Biochemist: Which surface does this nanobody cover on its target, a DNA-mimic protein from Marinobacteraceae? These are the sequences.

Target: MQVRFTAKPEHQEAWKTILNGLCEDFESGMAFQDRMLEHFGEEVDACLEELLESWGTEVFYVETWEQEGNRFLFEIPATSDWEDLVEDLKKLFLLCPVSDLVIEFIPDGDE

Starting nanobody: QVQLVESGGGLVQPGRSLRLSCAASGYILSNFYTAWYRQAPGKQRELVASIGRYGRIKYADSVKGRFTISRDNGKNTVYLQMNSLKPEDTAVYYCNVWFGLYWGQGTQVTVSS

Structure prediction before any mutation:
């Protein structure tokens, strides 16, 4: 699945740090939750905790990510229940908030 | 290094109570999702109870009304109070921190006449 959004300028360095951590050091996932709390607050963190409980931590295993200015793009593993996952992810990102949010299931044509 | 130590298991008669403890070293439990799982011989490990950072609590249907999860921040410990124990509660009970990341070695609970 692919996630794309525009971050607020003040959140640019936060998202860079978060995505880099998710991509390179999955075992620092507790630090991921703490970074989300630090930068976005308790409402975002509570939403994230519920998402992790429902979907597991693998949904945040970032395979690749890119940045152009305040625009971010990253890829996460797909699941058979991707439509429900997309809705739960939208709830999280809109609380941060981000703008221009797009979450797409990318069919296996790219394998 | 992060370590989780479960205690409080044992052999008890049906209808009795036990209290399990999960103590952590290397980090603060009250900051992270913590859960009790159990595994009976030949069965899959199942969630028993969980407590989140913000105090959201969940129970398996089979233990609702009998078991209580709680947290003591001063002791860096999460508890499972098990009342009205039944033979089907017999299992090894495991403490888990942060959605499967850290596991204790487990404590045996045996409920038998």
């Amino acid at each position: 699945m692919q996630v794309r959004f525009t971050a607020k300028p003040e959140h640019q360095e936060a998202w860079k740090t978060i995505l880099n951590g998710l991509c390179e050091d999955f075992e620092s996932g507790m630090a991921f939750q703490d970074r989300m709390l630090e930068h976005f607050g308790e409402e975002v963190d509570a939403c994230l905790e519920e998402l992790l409980e429902s979907w597991g931590t693998e949904v945040f295993y970032v395979e690749t990510w890119e940045q152009e200015g305040n625009r971010f793009l990253f890829e996460i593993p797909a699941t058979s229940d991707w439509e429900d996952l997309v809705e739960d992810l939208k709830k999280l990102f809109l609380l941060c908030p981000v703008s221009d949010l797009v979450i797409e299931f990318i069919p296996d044509g790219d394998e | 290094q992060v370590q989780l130590v479960e205690s409080g298991g044992g052999l008890v008669q049906p209808g009795r109570s036990l209290r399990l403890s999960c103590a952590a070293s290397g980090y603060i439990l009250s900051n992270f999702y913590t859960a009790w799982y159990r595994q009976a011989p030949g069965k899959q490990r199942e969630l028993v109870a969980s407590i989140g950072r913000y105090g959201r609590i969940k129970y398996a249907d089979s233990v609702k009304g009998r078991f209580t999860i709680s947290r003591d921040n001063g002791k860096n410990t999460v508890y499972l109070q098990m009342n009205s124990l039944k033979p089907e509660d017999t299992a090894v009970y495991y403490c888990n921190v942060w959605f499967g990341l850290y596991w204790g070695q487990g404590t045996q609970v045996t409920v038998s006449s």

Structural biologist: A mostly helical, acidic face, including D34, D45, E49, E50 and E53, with nonpolar M30 and L52 alongside. Numbering runs sequentially along each chain, without an antibody scheme. All structures and effects here are predictions, with no binding measurements behind them.

Biochemist: What happens with Y to F at position 33 and F to Y at position 99?

Structural biologist: The predicted effect is strongly negative. Originally, Y33 in CDR1 touches target E53, and F99 in CDR3 lies against target L52, E53 and T57. The mutant has no reliable placement, so neither hydroxyl change can be singled out.

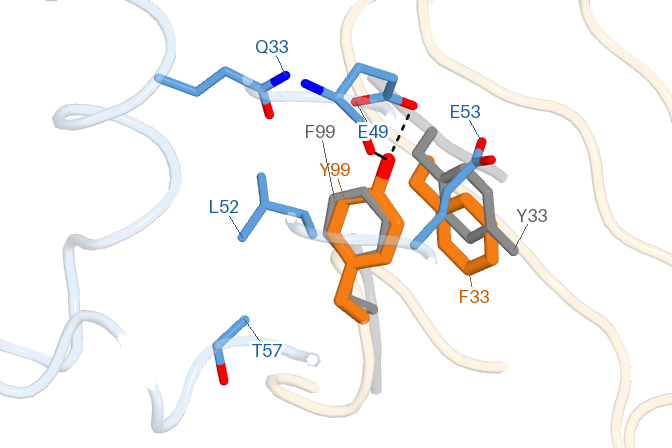
Y to F at position 33 and F to Y at position 99 near target L52, E53 and T57, with old side chains gray, new ones orange and target residues blue. Only one of the repeated predictions is pictured each time, with dashes for its possible hydrogen bonds; the discussion ignores those that don't recur across predictions.

Biochemist: And Y to F at position 27, in CDR1?

Structural biologist: It is inferior to the starting design by the score. Y27 rests on target M30, whereas phenylalanine makes no lasting contact. The hydroxyl may help position the ring.

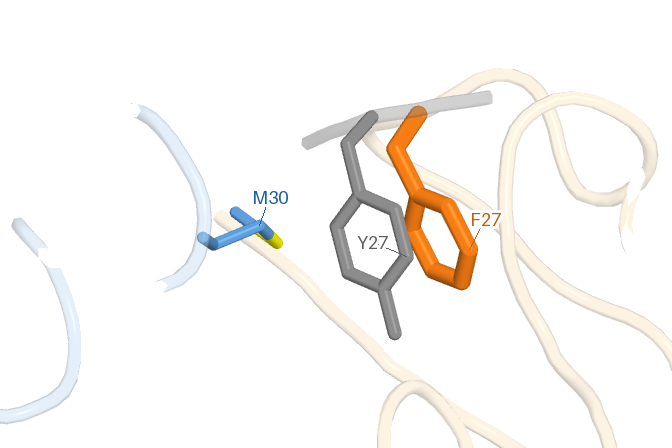
Y to F at position 27, with target M30.

Biochemist: What about Y to W at position 27?

Structural biologist: Predicted binding is reduced. Tryptophan still reaches target M30, but other contacts go, including the salt bridge from binder K58 to target E53. The larger ring may shift the binder.

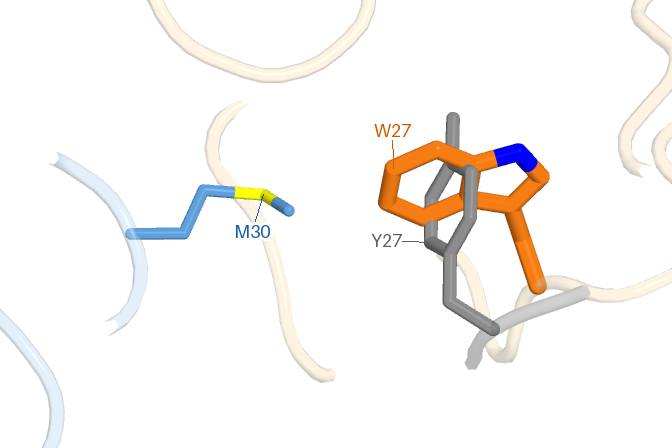
Y to W at position 27, beside target M30.

Biochemist: Y to H at position 33, with F to I at position 99?

Structural biologist: This mutant is far inferior by the score. The original rings meet the target around E53; with smaller replacements, no dependable pose emerges. Either mutation could be responsible.

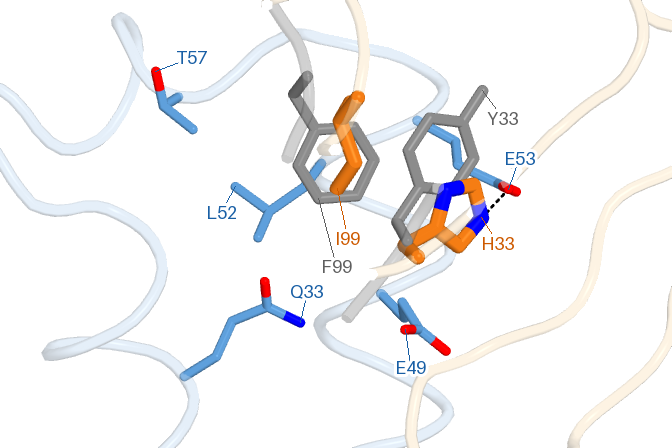
Y to H at position 33 and F to I at position 99, near target L52, E53 and T57.

Biochemist: How does L to W at position 101 fare?

Structural biologist: The predicted effect is negative. This CDR3 residue trades target M30 for F26 and a hydrogen bond to T57, while binder W98 loses target L52. The added bulk perhaps displaces that neighbor.

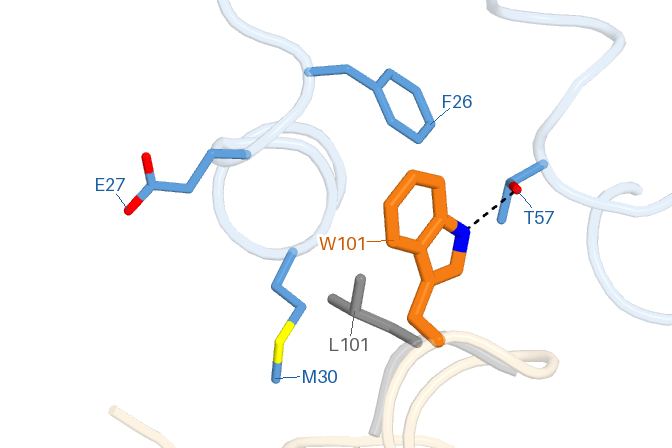
L to W at position 101, with target F26, M30 and T57.

Biochemist: And F to Y at position 32?

Structural biologist: Predicted binding is improved, making this the current lead. The CDR1 ring stays against target M30 and D34, and its new hydroxyl hydrogen-bonds to D34. A donor beside a carboxylate plausibly explains the gain.

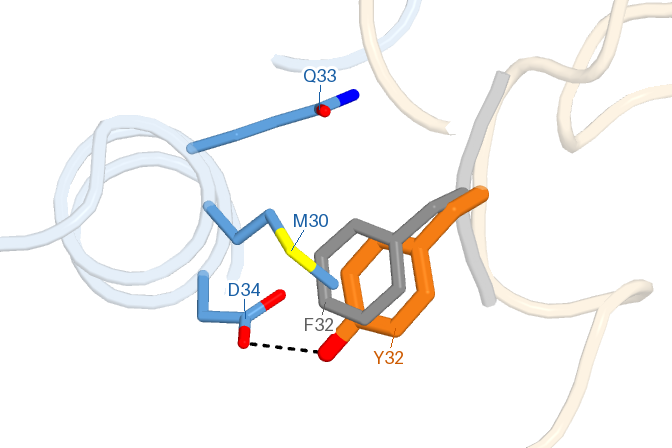
F to Y at position 32, with target M30 and D34.

Biochemist: With Y32 carried forward, what about Y to Q at position 33 and W to G at position 98?

Structural biologist: Predicted binding is sharply reduced. Q33 in the binder hydrogen-bonds to target E53. But W98, in CDR3, covers target G29, M30, Q33, L52 and T57, while glycine only grazes M30. That lost packing is a likely cause, though the mutations are not separated.

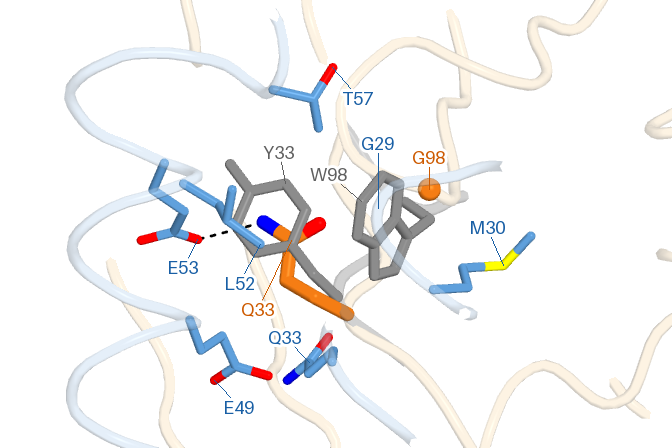
Y to Q at position 33 and W to G at position 98, with target M30, Q33 and E53.

Biochemist: R to P at position 53, plus W to F at position 98?

Structural biologist: The predicted effect is heavily negative, and the docking becomes uncertain. In the current lead, R53 in CDR2 forms salt bridges with target D34 and D45, which proline cannot. Phenylalanine also lacks the donor for W98's hydrogen bond to target Q33.

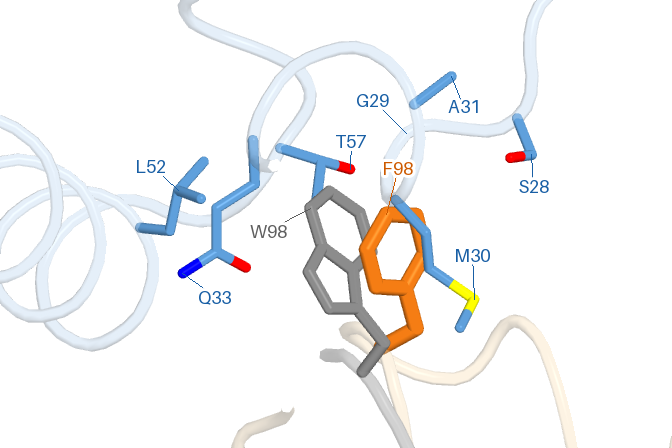
W to F at position 98, overlaid on the earlier pose, near target M30, Q33 and L52.

Biochemist: G to P at position 52 and R to W at position 56?

Structural biologist: By the score, that is far inferior. Either residue at 52 only brushes target E49. Tryptophan gives up R56's salt bridge to target E50 and hardly reaches it. Lost charge pairing or a strained CDR2 could explain the drop.

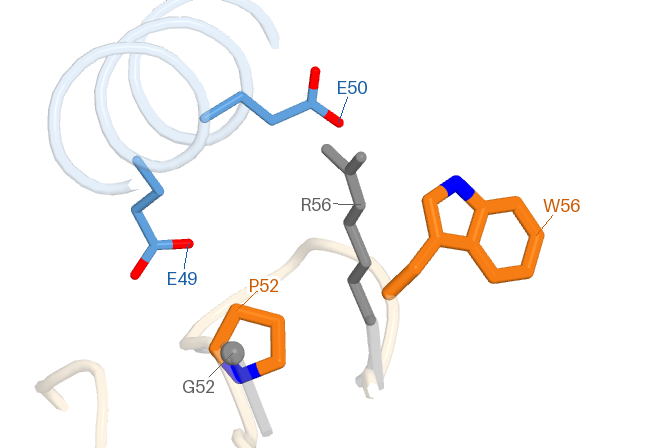
G to P at position 52 and R to W at position 56, with target E49 and E50.

Biochemist: What does W to V at position 98 do alone?

Structural biologist: It greatly reduces predicted binding, leaving no trustworthy pose. Valine presumably can replace neither the indole's broad packing nor its hydrogen bond to target Q33.

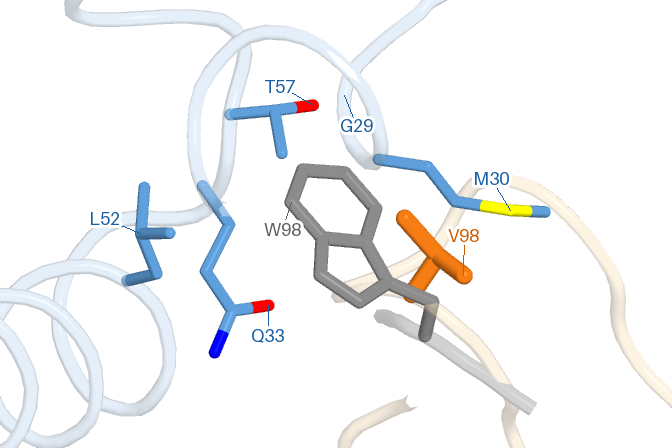
W to V at position 98, with target M30, Q33 and L52.

Biochemist: And S to G at position 50?

Structural biologist: The predicted effect is negative. Glycine removes this CDR2 serine's hydrogen bond to target E53, and binder R56 loses its salt bridge to target E50. The small hydroxyl seems to help anchor the loop.

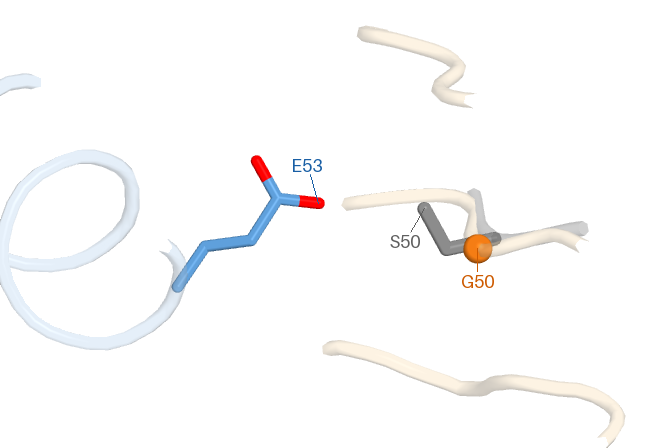
S to G at position 50, with target E53.

Biochemist: What about W to D at position 98 with Y to M at position 102?

Structural biologist: This mutant is superior by the score and becomes the current lead. D98 gives up the indole's reach but hydrogen-bonds to target S28 and the backbone of G29 and M30. It probably caps the start of that helix, where free amide groups suit a carboxylate. M102 loses the tyrosine's contact with target M30, binder F99 gains target G29, and binder Y32 loses target D34. Neither mutation can take sole credit.

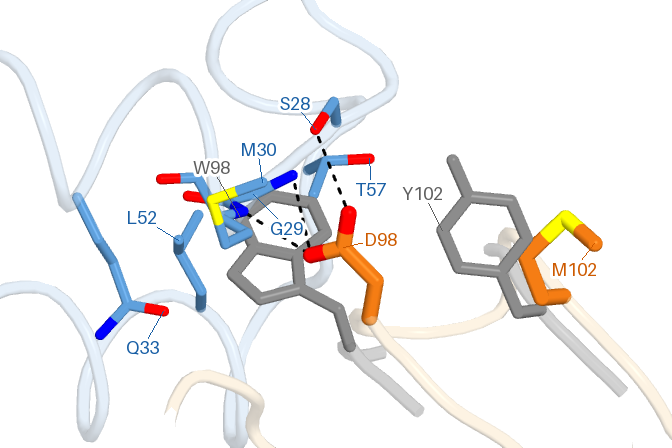
W to D at position 98 and Y to M at position 102, with target S28, G29 and M30.

Biochemist: Building on Y32, D98 and M102, what does Y to G at position 54 do?

Structural biologist: Predicted binding is reduced. Y54, in CDR2, lies across target E42, D45 and A46 and hydrogen-bonds to D45. Glycine keeps none of this, and new contacts elsewhere apparently fail to compensate.

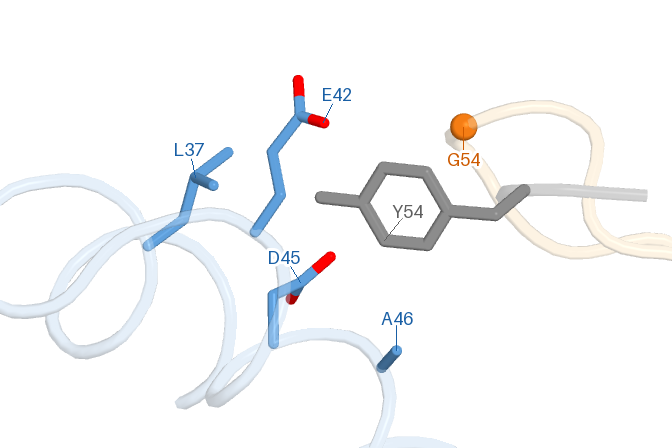
Y to G at position 54, with target E42, D45 and A46.

Biochemist: F to P at position 99?

Structural biologist: The predicted effect is severely negative, with no credible pose. F99 now spans target G29, Q33, E49, L52, E53 and T57. Proline removes that ring and may distort CDR3.

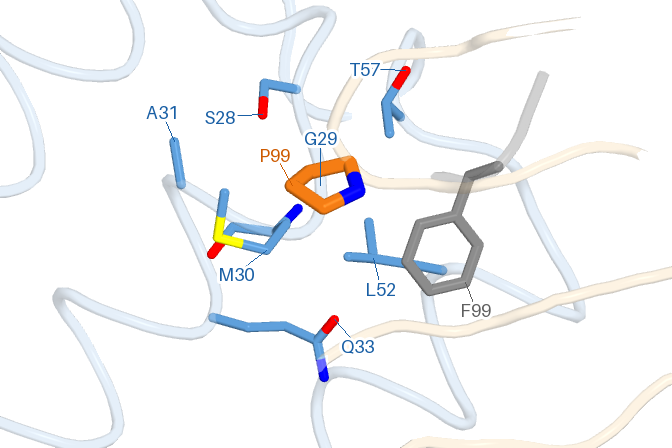
F to P at position 99, overlaid on the earlier pose, near target G29, L52 and T57.

Biochemist: D to E at position 98, together with F to R at position 99?

Structural biologist: Predicted binding is much reduced, and the binder cannot be placed reliably. Glutamate may be too long for the helix cap, and arginine may suit the patch around target L52 poorly, despite nearby acids.

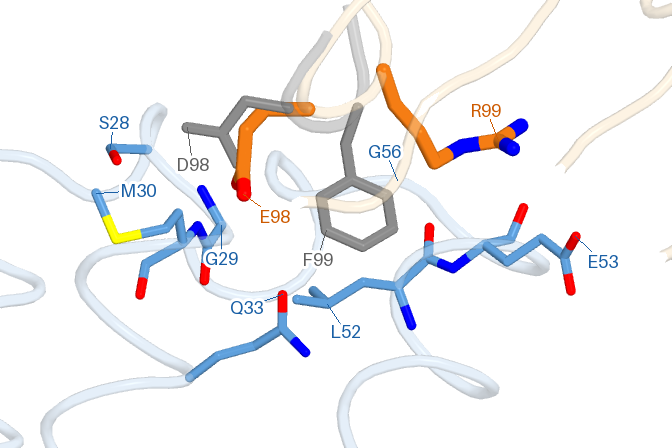
D to E at position 98 and F to R at position 99, overlaid on the earlier pose, near target S28, M30 and L52.

Biochemist: Y to L at position 54 and F to W at position 99?

Structural biologist: The pair is far inferior by the score. W99 keeps the phenylalanine's contacts and adds a hydrogen bond to target Q33. Leucine, however, touches target L37 and E42 without bonding to D45, and binder R53 loses its salt bridge to that aspartate. A disturbed CDR2 may be the cost, though either mutation could cause it.

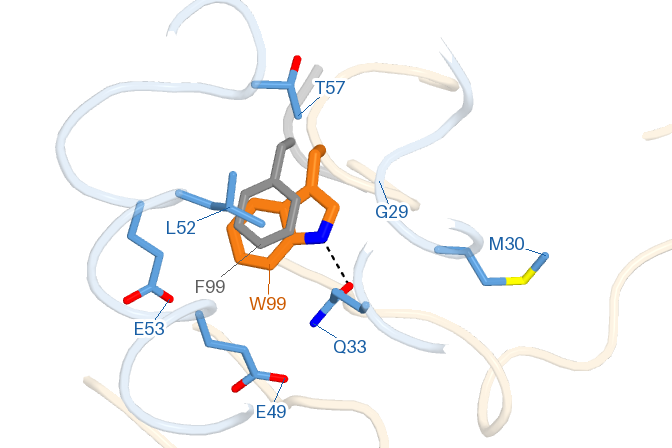
F to W at position 99, with target Q33, L52 and T57.

Biochemist: And L to N at position 101?

Structural biologist: Its predicted effect is negative. Leucine rests against target S28, whereas asparagine only skims E27 and S28, and binder D98 loses its packing against S28. Leucine may steady this edge of the interface.

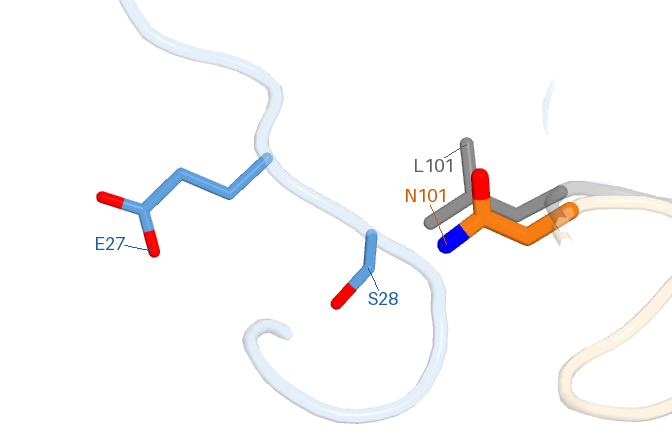
L to N at position 101, with target E27 and S28.

Biochemist: Which design comes out best overall?

Structural biologist: The one with F to Y at position 32, W to D at position 98 and Y to M at position 102. It is far superior to the start by the score, with a moderately confident predicted interface.

Final nanobody: QVQLVESGGGLVQPGRSLRLSCAASGYILSNYYTAWYRQAPGKQRELVASIGRYGRIKYADSVKGRFTISRDNGKNTVYLQMNSLKPEDTAVYYCNVDFGLMWGQGTQVTVSS

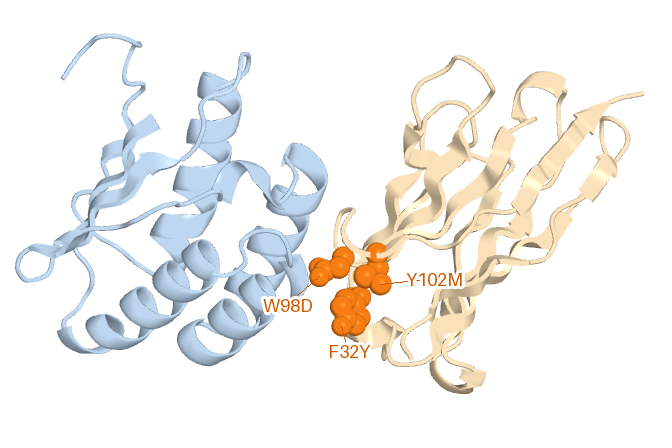
The final complex, with the target pale blue, the binder pale orange and side chains that differ from the start as orange spheres.

Biochemist: So what does this target want from a binder?

Structural biologist: The predictions favor positive charges and hydrogen-bond donors along the acidic face: binder R53 against target D34 and D45, R56 against E50 and E53, Y54 against D45, and S50 and Y33 against E53. They favor nonpolar packing from binder Y32 on target M30, F99 around L52, and L101 on S28. At position 98, aspartate, introduced together with M102, appears to suit the helix start, whereas valine fares badly.

They disfavor stripping side chains from 50 or 54, replacing Y27 with other aromatics, putting tryptophan or asparagine at 101, and proline at 99. Every mutant altering F99 or either arginine is far inferior by the score, although most carry another mutation too.